The target was a bacterial GCN5-related N-acetyltransferase.

Target sequence: MLLKTDRLTIRHIVADDWKSIKAIWVDFRADAFSQYDKPHNTDDEDVRERIAKWAANSGREHLFFAVCLGDTVIGYATFHIREDSYELGYCFHSAYHGKGYAKESLTALFDYLATLGITKFTAGTAIQNIPSVSLLKSLGFQLIGTEDVSFYQDAQGNDIVFEGGIFELNTAR

Starting binder sequence: RRRRKLPPQLGWWADMALRELLDLIDNREEFEDDDEYEERLREYRSLFYSAADWYGDDIPEDIEELIN

The predicted pose of the binder on its target:
């Protein structure tokens, strides 16, 4: 599978993508909104094993896509099967933020997935993560609820809680 | 019995799967058939454990107790 857009190429993740994906995960630790996601383990062996597993499964149960600008992997999108929908995840290297790459790539991916009969999606993001909320809304996602979420504790052992938005999209109609 | 609370170690996918599993447990009374409930519970547990495994999430002991 190979999708092309005006600027991007989109394909399944392959095992050799692990260094690029590690770079994206390391970059995310300095993101202004990093408090609203659990950081990935960036140990080389762990990343290599995880991306090999992603690559081996992509298209069989879950979907793991690399988003490329020329030969550079600038981000990725994941679609995790749930009972009757797929949960969207994505992360783009900060050097490529603010250029419409995420919207361009995800729009193309939703069109492709519709040809496979996949039209129902969910996504979660903090209400305070304005870039992520704006992206989801621009793709047609609707906020259907909120819940308390925590990935970190403070020095006293209390959960640091934020409001997580639950978003849905149905591309069929 | 555990006295200290481990920090949350779940990512978005596992957290959402856990929320659905806990909702199922909290709404046990919506099921008339015990076997149907147990099958659904097993399916939701499987989805949660799978979600956590894909991202290397550590499942806290208190969560393990709550869902089992």
């Amino acid at each position: 599978m190979l999708l092309k857009t005006d600027r991007l190429t989109i394909r399944h993740i392959v095992a050799d993508d692990w260094k690029s994906i590690k770079a994206i995960w390391v970059d995310f630790r300095a993101d202004a909104f990093s408090q609203y996601d659990k950081p990935h383990n960036t140990d080389d062996e762990d990343v290599r094993e995880r991306i090999a597993k992603w690559a081996a499964n992509s298209g069989r149960e879950h979907l793991f896509f690399a988003v490329c600008l020329g030969d550079t992997v600038i981000g990725y999108a994941t679609f995790h099967i749930r009972e009757d929908s797929y949960e969207l995840g994505y992360c783009f290297h900060s050097a490529y933020h603010g250029k419409g790459y995420a919207k361009e790539s995800l729009t193309a991916l939703f069109d492709y997935l519709a040809t496979l009969g996949i039209t129902k999606f969910t996504a979660g993001t903090a209400i305070q993560n304005i870039p992520s909320v704006s992206l989801l809304k621009s793709l047609g996602f609707q906020l259907i609820g909120t819940e308390d979420v925590s990935f970190y504790q403070d020095a006293q052992g209390n959960d640091i809680v934020f409001e997580g938005g639950i978003f849905e999209l149905n591309t069929a109609r | 019995r555990r006295r200290r609370k481990l920090p949350p170690q779940l990512g978005w996918w596992a957290d959402m799967a856990l929320r659905e599993l806990l909702d199922l447990i909290d709404n046990r009374e919506e099921f008339e058939d015990d076997d149907e409930y147990e099958e659904r519970l097993r399916e939701y547990r499987s989805l949660f454990y799978s979600a956590a495994d894909w991202y290397g999430d550590d499942i806290p002991e208190d969560i393990e107790e709550l869902i089992n």

All structures and outcomes below reflect a computed view of the interface, and none was measured in a laboratory.

The first variant applied P8D/R19A to the starting binder, the initial template. Binder Pro8, in a loop, had rested against target Phe151 and Gln153, while Arg19 in helix 1 formed a salt bridge with target Glu147 and a hydrogen bond to the Asp148 backbone. The pair heavily underperformed in silico and gave no reliable pose. Losing either set of contacts could have been responsible.

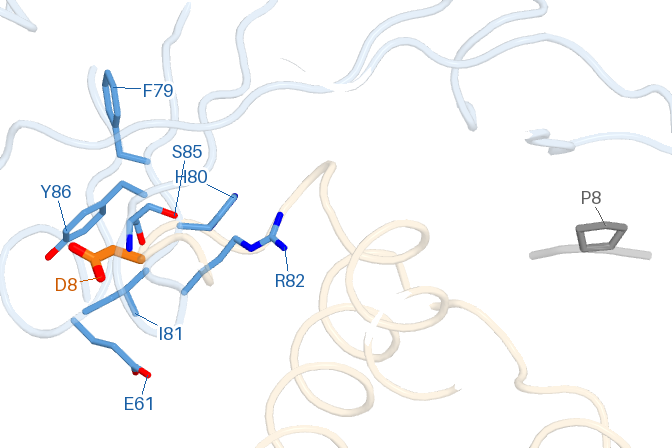
P8D overlaid on the template's pose, with the old side chain gray, the new one orange and target residues, including His80, Ile81 and Arg82, blue. In every panel, a dashed line is a polar contact in that particular model; some don't hold up in repeat predictions, and the text doesn't count them.

P8N alone replaced the same proline beside target Phe151 and Gln153. This variant roughly matched the template and was not kept. Asn8 touched only Gln153, suggesting that the proline ring was dispensable.

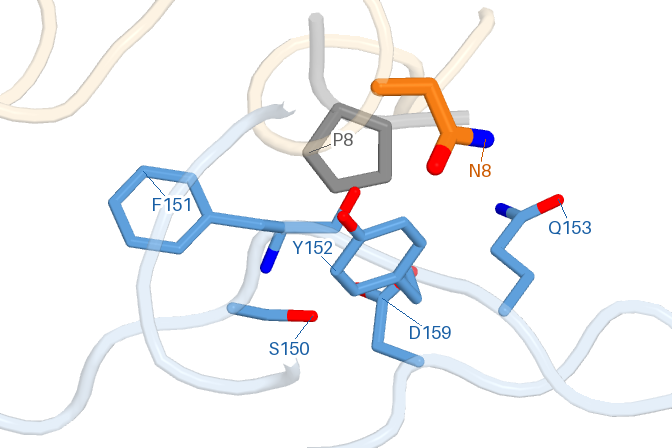
P8N with target Ser150, Phe151, Tyr152 and Gln153.

G56Y put an aromatic ring on a binder loop glycine that had grazed target Lys38 and Arg50. It underperformed by a wide margin, and the binder could not be placed with confidence. The loop may have needed glycine's small size or backbone freedom.

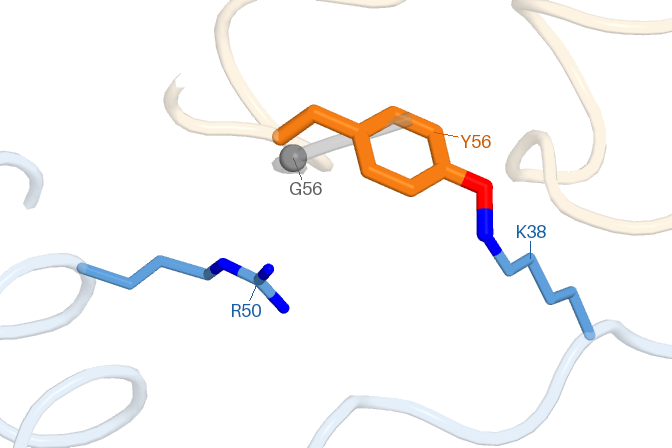
G56Y with target Lys38 and Arg50.

W54F altered helix 2, where binder Trp54 lay against target Lys53, Trp54, Asn57, His62 and Phe64 and hydrogen-bonded to His62. The variant outperformed the template in silico and replaced it. Phe54 lost the His62 bond but kept the packing and a backbone hydrogen bond to target Arg50, adding another to target Trp54. Binder Ser50 now bonded to His62, and binder Tyr44 met target Glu83. The smaller ring probably let the helix settle more favorably.

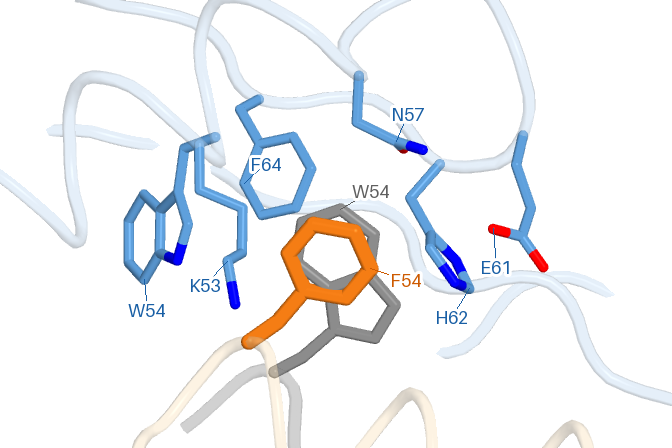
W54F with target Lys53, Trp54, Asn57, His62 and Phe64.

In Q9D, aspartate replaced a binder loop glutamine whose backbone hydrogen-bonded to target Lys38. The variant underperformed severely, leaving no dependable pose. A backbone contact alone did not explain such sensitivity to the side chain.

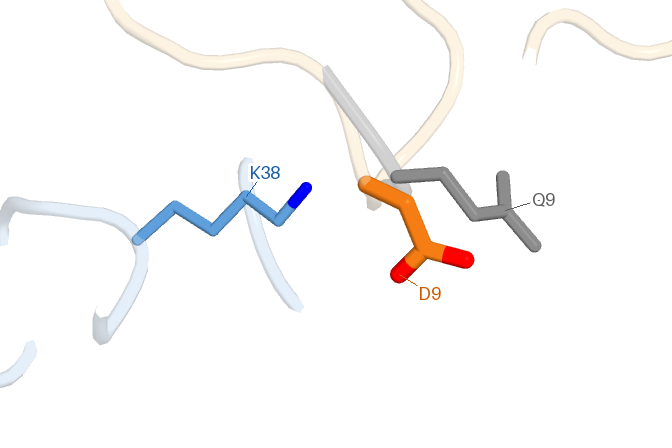
Q9D overlaid on the template's pose, with target Lys38.

G11L/F54Q enlarged a binder loop glycine at the fringe of target Lys38 and Phe151, and removed the ring lying against target Trp54, His62 and Phe64. Together the edits greatly underperformed, with no convincing placement. Crowding in the loop and lost aromatic packing were both plausible causes.

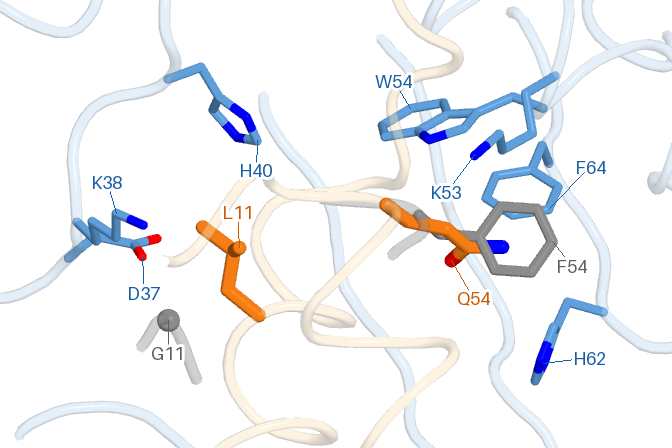
G11L/F54Q overlaid on the template's pose, with target Lys38, Trp54, His62 and Phe64.

F54N exchanged that same ring for a small amide, with no accompanying edit. It too fell far below the template in silico, and its pose was uncertain. Asparagine was probably too short and polar to cover the target's aromatic patch.

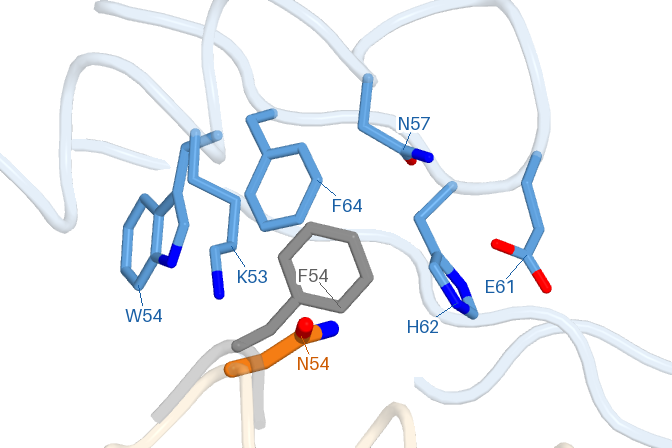
F54N overlaid on the template's pose, with target Trp54, His62 and Phe64.

P8Q/G11M changed binder Pro8, which in this template contacted target Phe151, Tyr152 and Gln153, and binder Gly11, which skimmed target Lys38 and Phe151. The variant underperformed sharply and yielded no trustworthy pose. Because position 8 had tolerated an amide, bulk at position 11 was the likelier cause, although no variant isolated it.

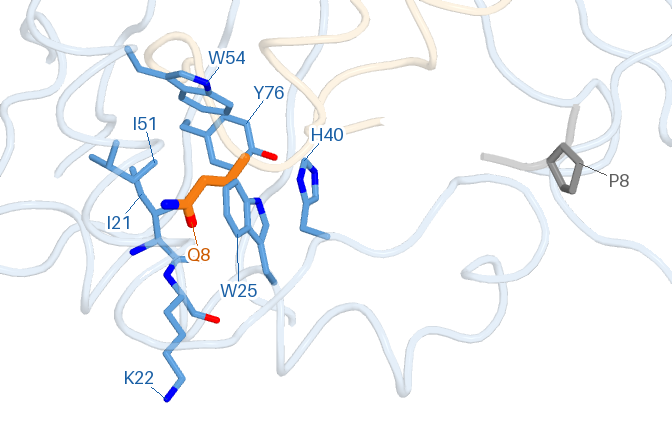
P8Q overlaid on the template's pose, with target Trp25, His40, Trp54 and Tyr76.

Q9V/F54W replaced the binder glutamine whose backbone bonded to target Lys38 and restored tryptophan at the site facing target His62 and Phe64. This combination strongly underperformed, without a settled pose. Tryptophan had supported an interface in the starting binder, so the branched valine may have disturbed the loop, but the effects were not separated.

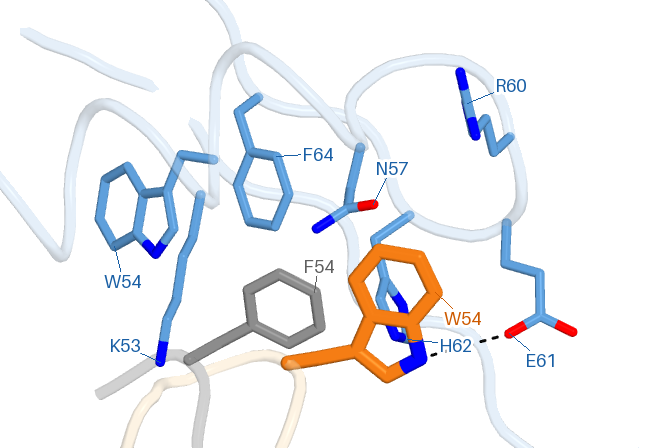
F54W with target Lys53, Trp54, His62 and Phe64.

W12S shortened binder Trp12 in helix 1, which had hydrogen-bonded to the target's Tyr36 backbone and nestled among Asp37, Gly124, Thr125, Val149, Phe151 and Phe162. In silico, it underperformed by a large margin. No reliable complex emerged, consistent with the loss of an anchor whose space serine could not fill.

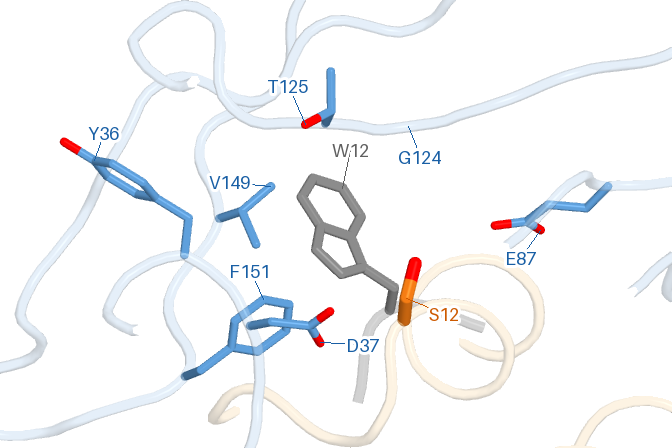
W12S overlaid on the template's pose, with target Tyr36, Gly124, Val149 and Phe151.

E20V removed the helix 1 carboxylate that paired with target Arg82. The variant ranked far beneath the template and could not be confidently positioned. Loss of the salt bridge and valine's poor fit to helices may both have contributed.

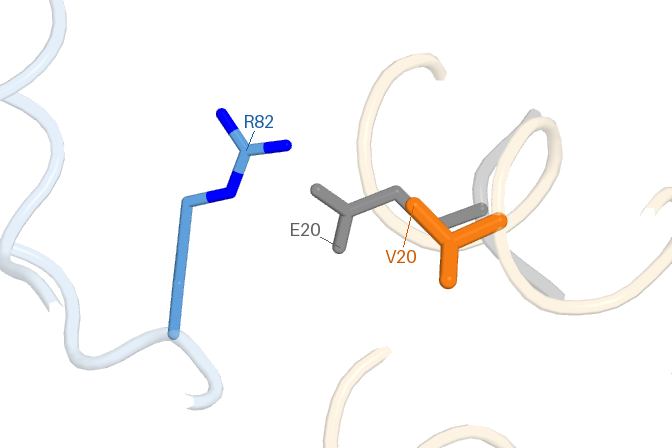
E20V overlaid on the template's pose, with target Arg82.

W13F trimmed the helix 1 tryptophan that leaned on target His80, His62 and Glu87. It underperformed heavily, with no well-defined pose. A smaller ring lacking any polar group may have suited these polar neighbors poorly.

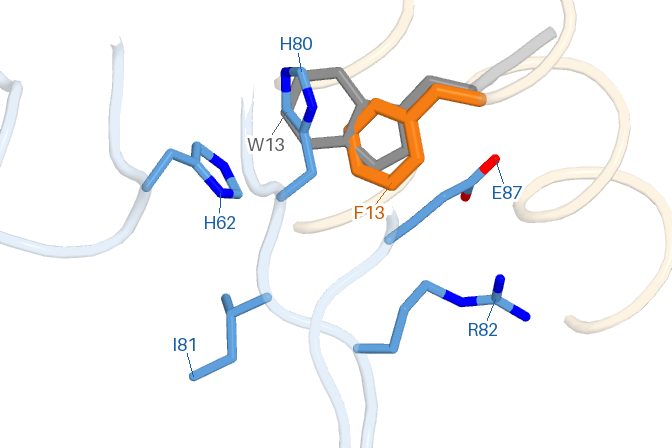
W13F with target His62, His80 and Glu87.

K5R preserved the charge of a binder loop lysine in only marginal contact with target Asp159. The variant greatly underperformed in silico and lacked a credible pose. The contacts offered no explanation.

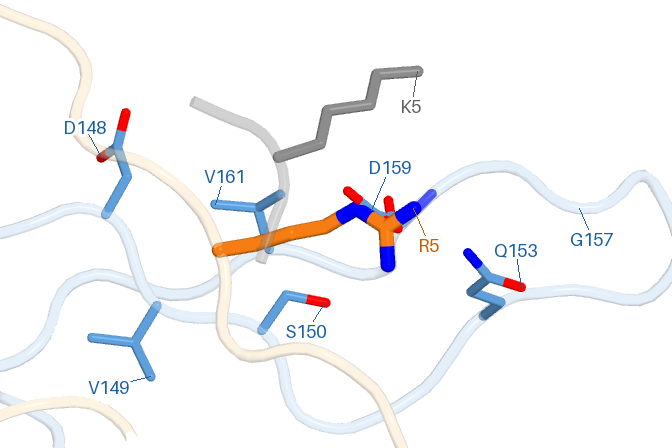
K5R overlaid on the template's pose, with target Asp148, Gln153 and Asp159.

D15R reversed the charge of a helix 1 residue that brushed target Val149 and, in the starting binder, sat near target Glu147. It outperformed the template and was carried forward. Arg15 formed a salt bridge with Glu147 and lay along target Val149 and Phe151. A positive charge probably suited this acidic edge well enough to offset other losses, including the hydrogen bonds from binder Gln9 and Arg19 to target Lys38 and Asp148, respectively.

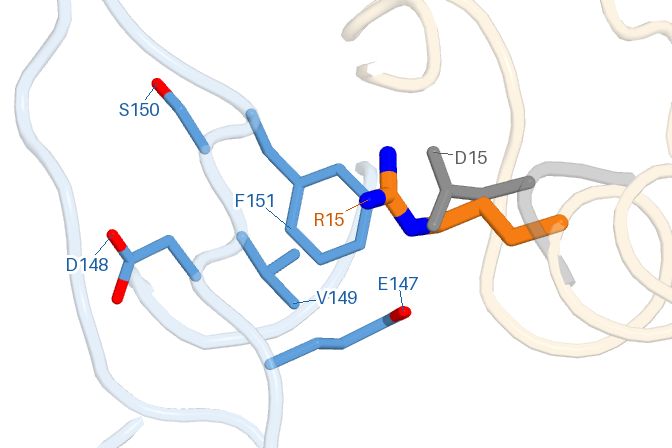
D15R with target Glu147, Val149 and Phe151.

W13Y revisited the binder tryptophan against target His62, His80 and Glu87. This variant outperformed in silico and became the template. Tyr13 retained the His80 contact and made a backbone hydrogen bond to target Arg82. Elsewhere, binder Glu20 bonded to the target's Glu83 backbone, and binder Asp53 packed against target Lys53. Given the phenylalanine result, a polar group may have mattered here, although no bond to the hydroxyl was evident.

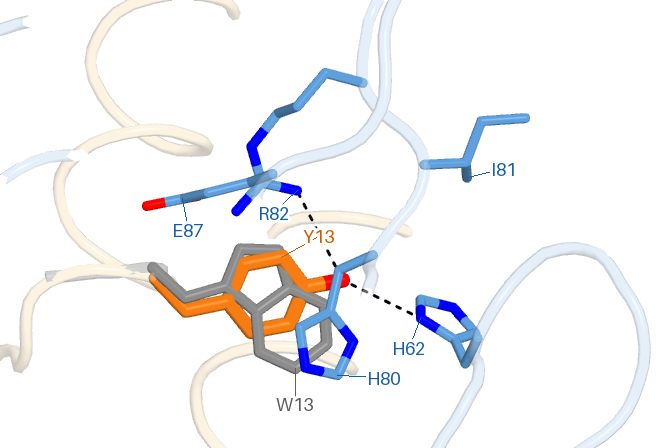
W13Y with target His62, His80, Arg82 and Glu87.

F54Y added a hydroxyl to the binder ring seated among target Lys53, Trp54, Asn57, His62 and Phe64. The variant underperformed severely. Tyr54 stayed against target Trp54 and Phe64 but shifted to His40 and His80, hydrogen-bonding to Tyr76 and giving up its backbone bonds. Binder Trp12 also lost its bond to target Tyr36. Accommodating the hydroxyl apparently displaced the ring and disturbed the wider interface.

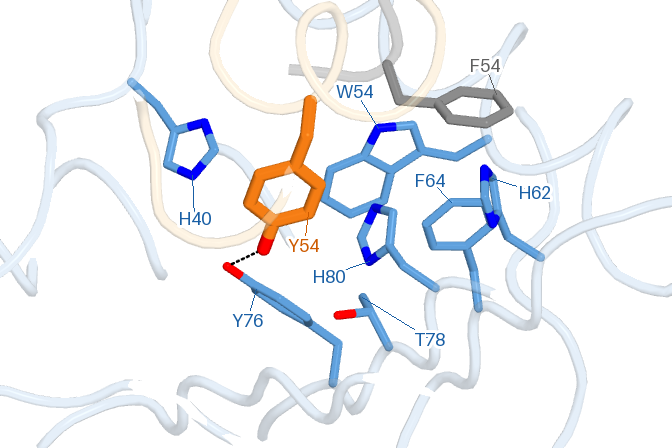
F54Y with target His40, Trp54, Phe64, Tyr76 and His80.

P8F/S46R changed the binder proline resting on target Phe151 and a helix 2 serine with no persistent target contact. The pair outperformed the template in silico, and both edits were kept. Phe8 spread across target Ser150, Phe151 and Gln153, while Arg46 formed a salt bridge with target Glu61. Binder Trp12 and Arg15 gained hydrogen bonds to target Asp37 and the Asp148 backbone, respectively. The gain could have come from broader packing, the new charge pair or both.

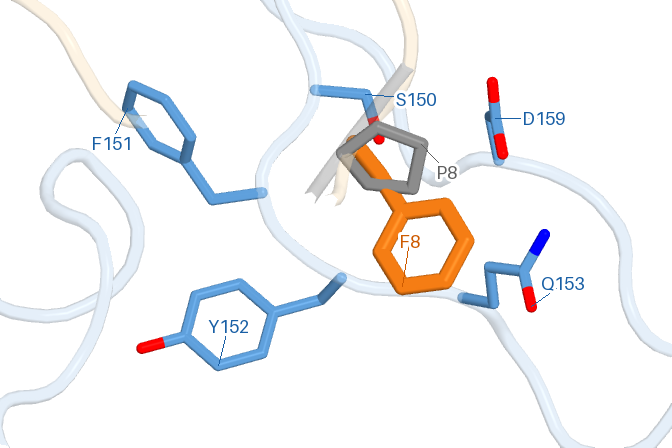
P8F with target Ser150, Phe151 and Gln153.

Y13E substituted a carboxylate for the binder ring that contacted target His80, Glu87 and Gly89. It performed about level with the template and was not adopted. Glu13 lost that packing but preserved the backbone bond to target Arg82. Polarity may therefore have mattered more than aromaticity here, although the substitutions were compared on different templates.

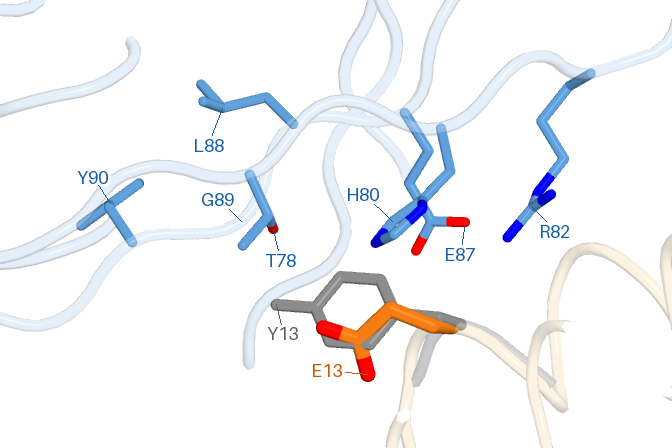
Y13E with target His80, Arg82, Glu87 and Gly89.

The best design carried P8F/W13Y/D15R/S46R/W54F. It far outperformed the starting binder in silico, and its interface was predicted with confidence.

Final binder sequence: RRRRKLPFQLGWYARMALRELLDLIDNREEFEDDDEYEERLREYRRLFYSAADFYGDDIPEDIEELIN

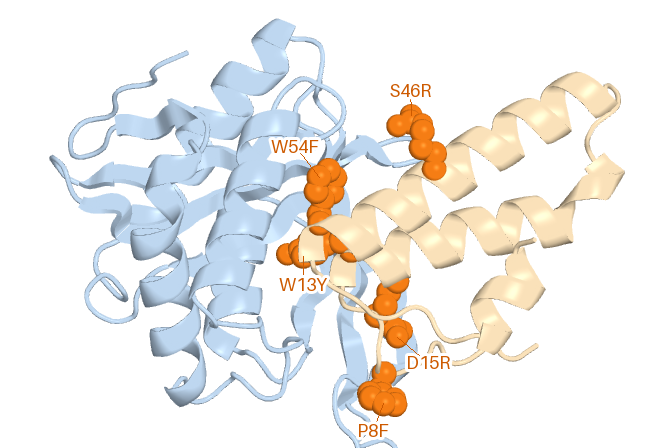
The final complex, with the target pale blue, the binder pale orange and side chains that differ from the start shown as orange spheres.

Overall, the predictions favored aromatic anchors flanked by complementary charges. The anchors were binder Trp12, against target Val149, Phe151 and Phe162, and binder Phe54, against target Trp54, His62 and Phe64, where phenylalanine ranked above tryptophan and far above tyrosine or asparagine. Binder Tyr55 hydrogen-bonded to target Thr78 and His80 but was never varied. Position 13 favored a side chain with a polar group, either tyrosine or glutamate. The preferred charges were binder Arg15 facing target Glu147 and binder Glu20 facing target Arg82, while support for binder Phe8, Arg19 and Arg46 came only from paired edits. Within the binder, the predictions argued against shrinking Trp12, placing phenylalanine at 13 or valine at 20, replacing Gln9, exchanging Lys5 for arginine, and adding bulk at Gly56 or, less certainly, Gly11.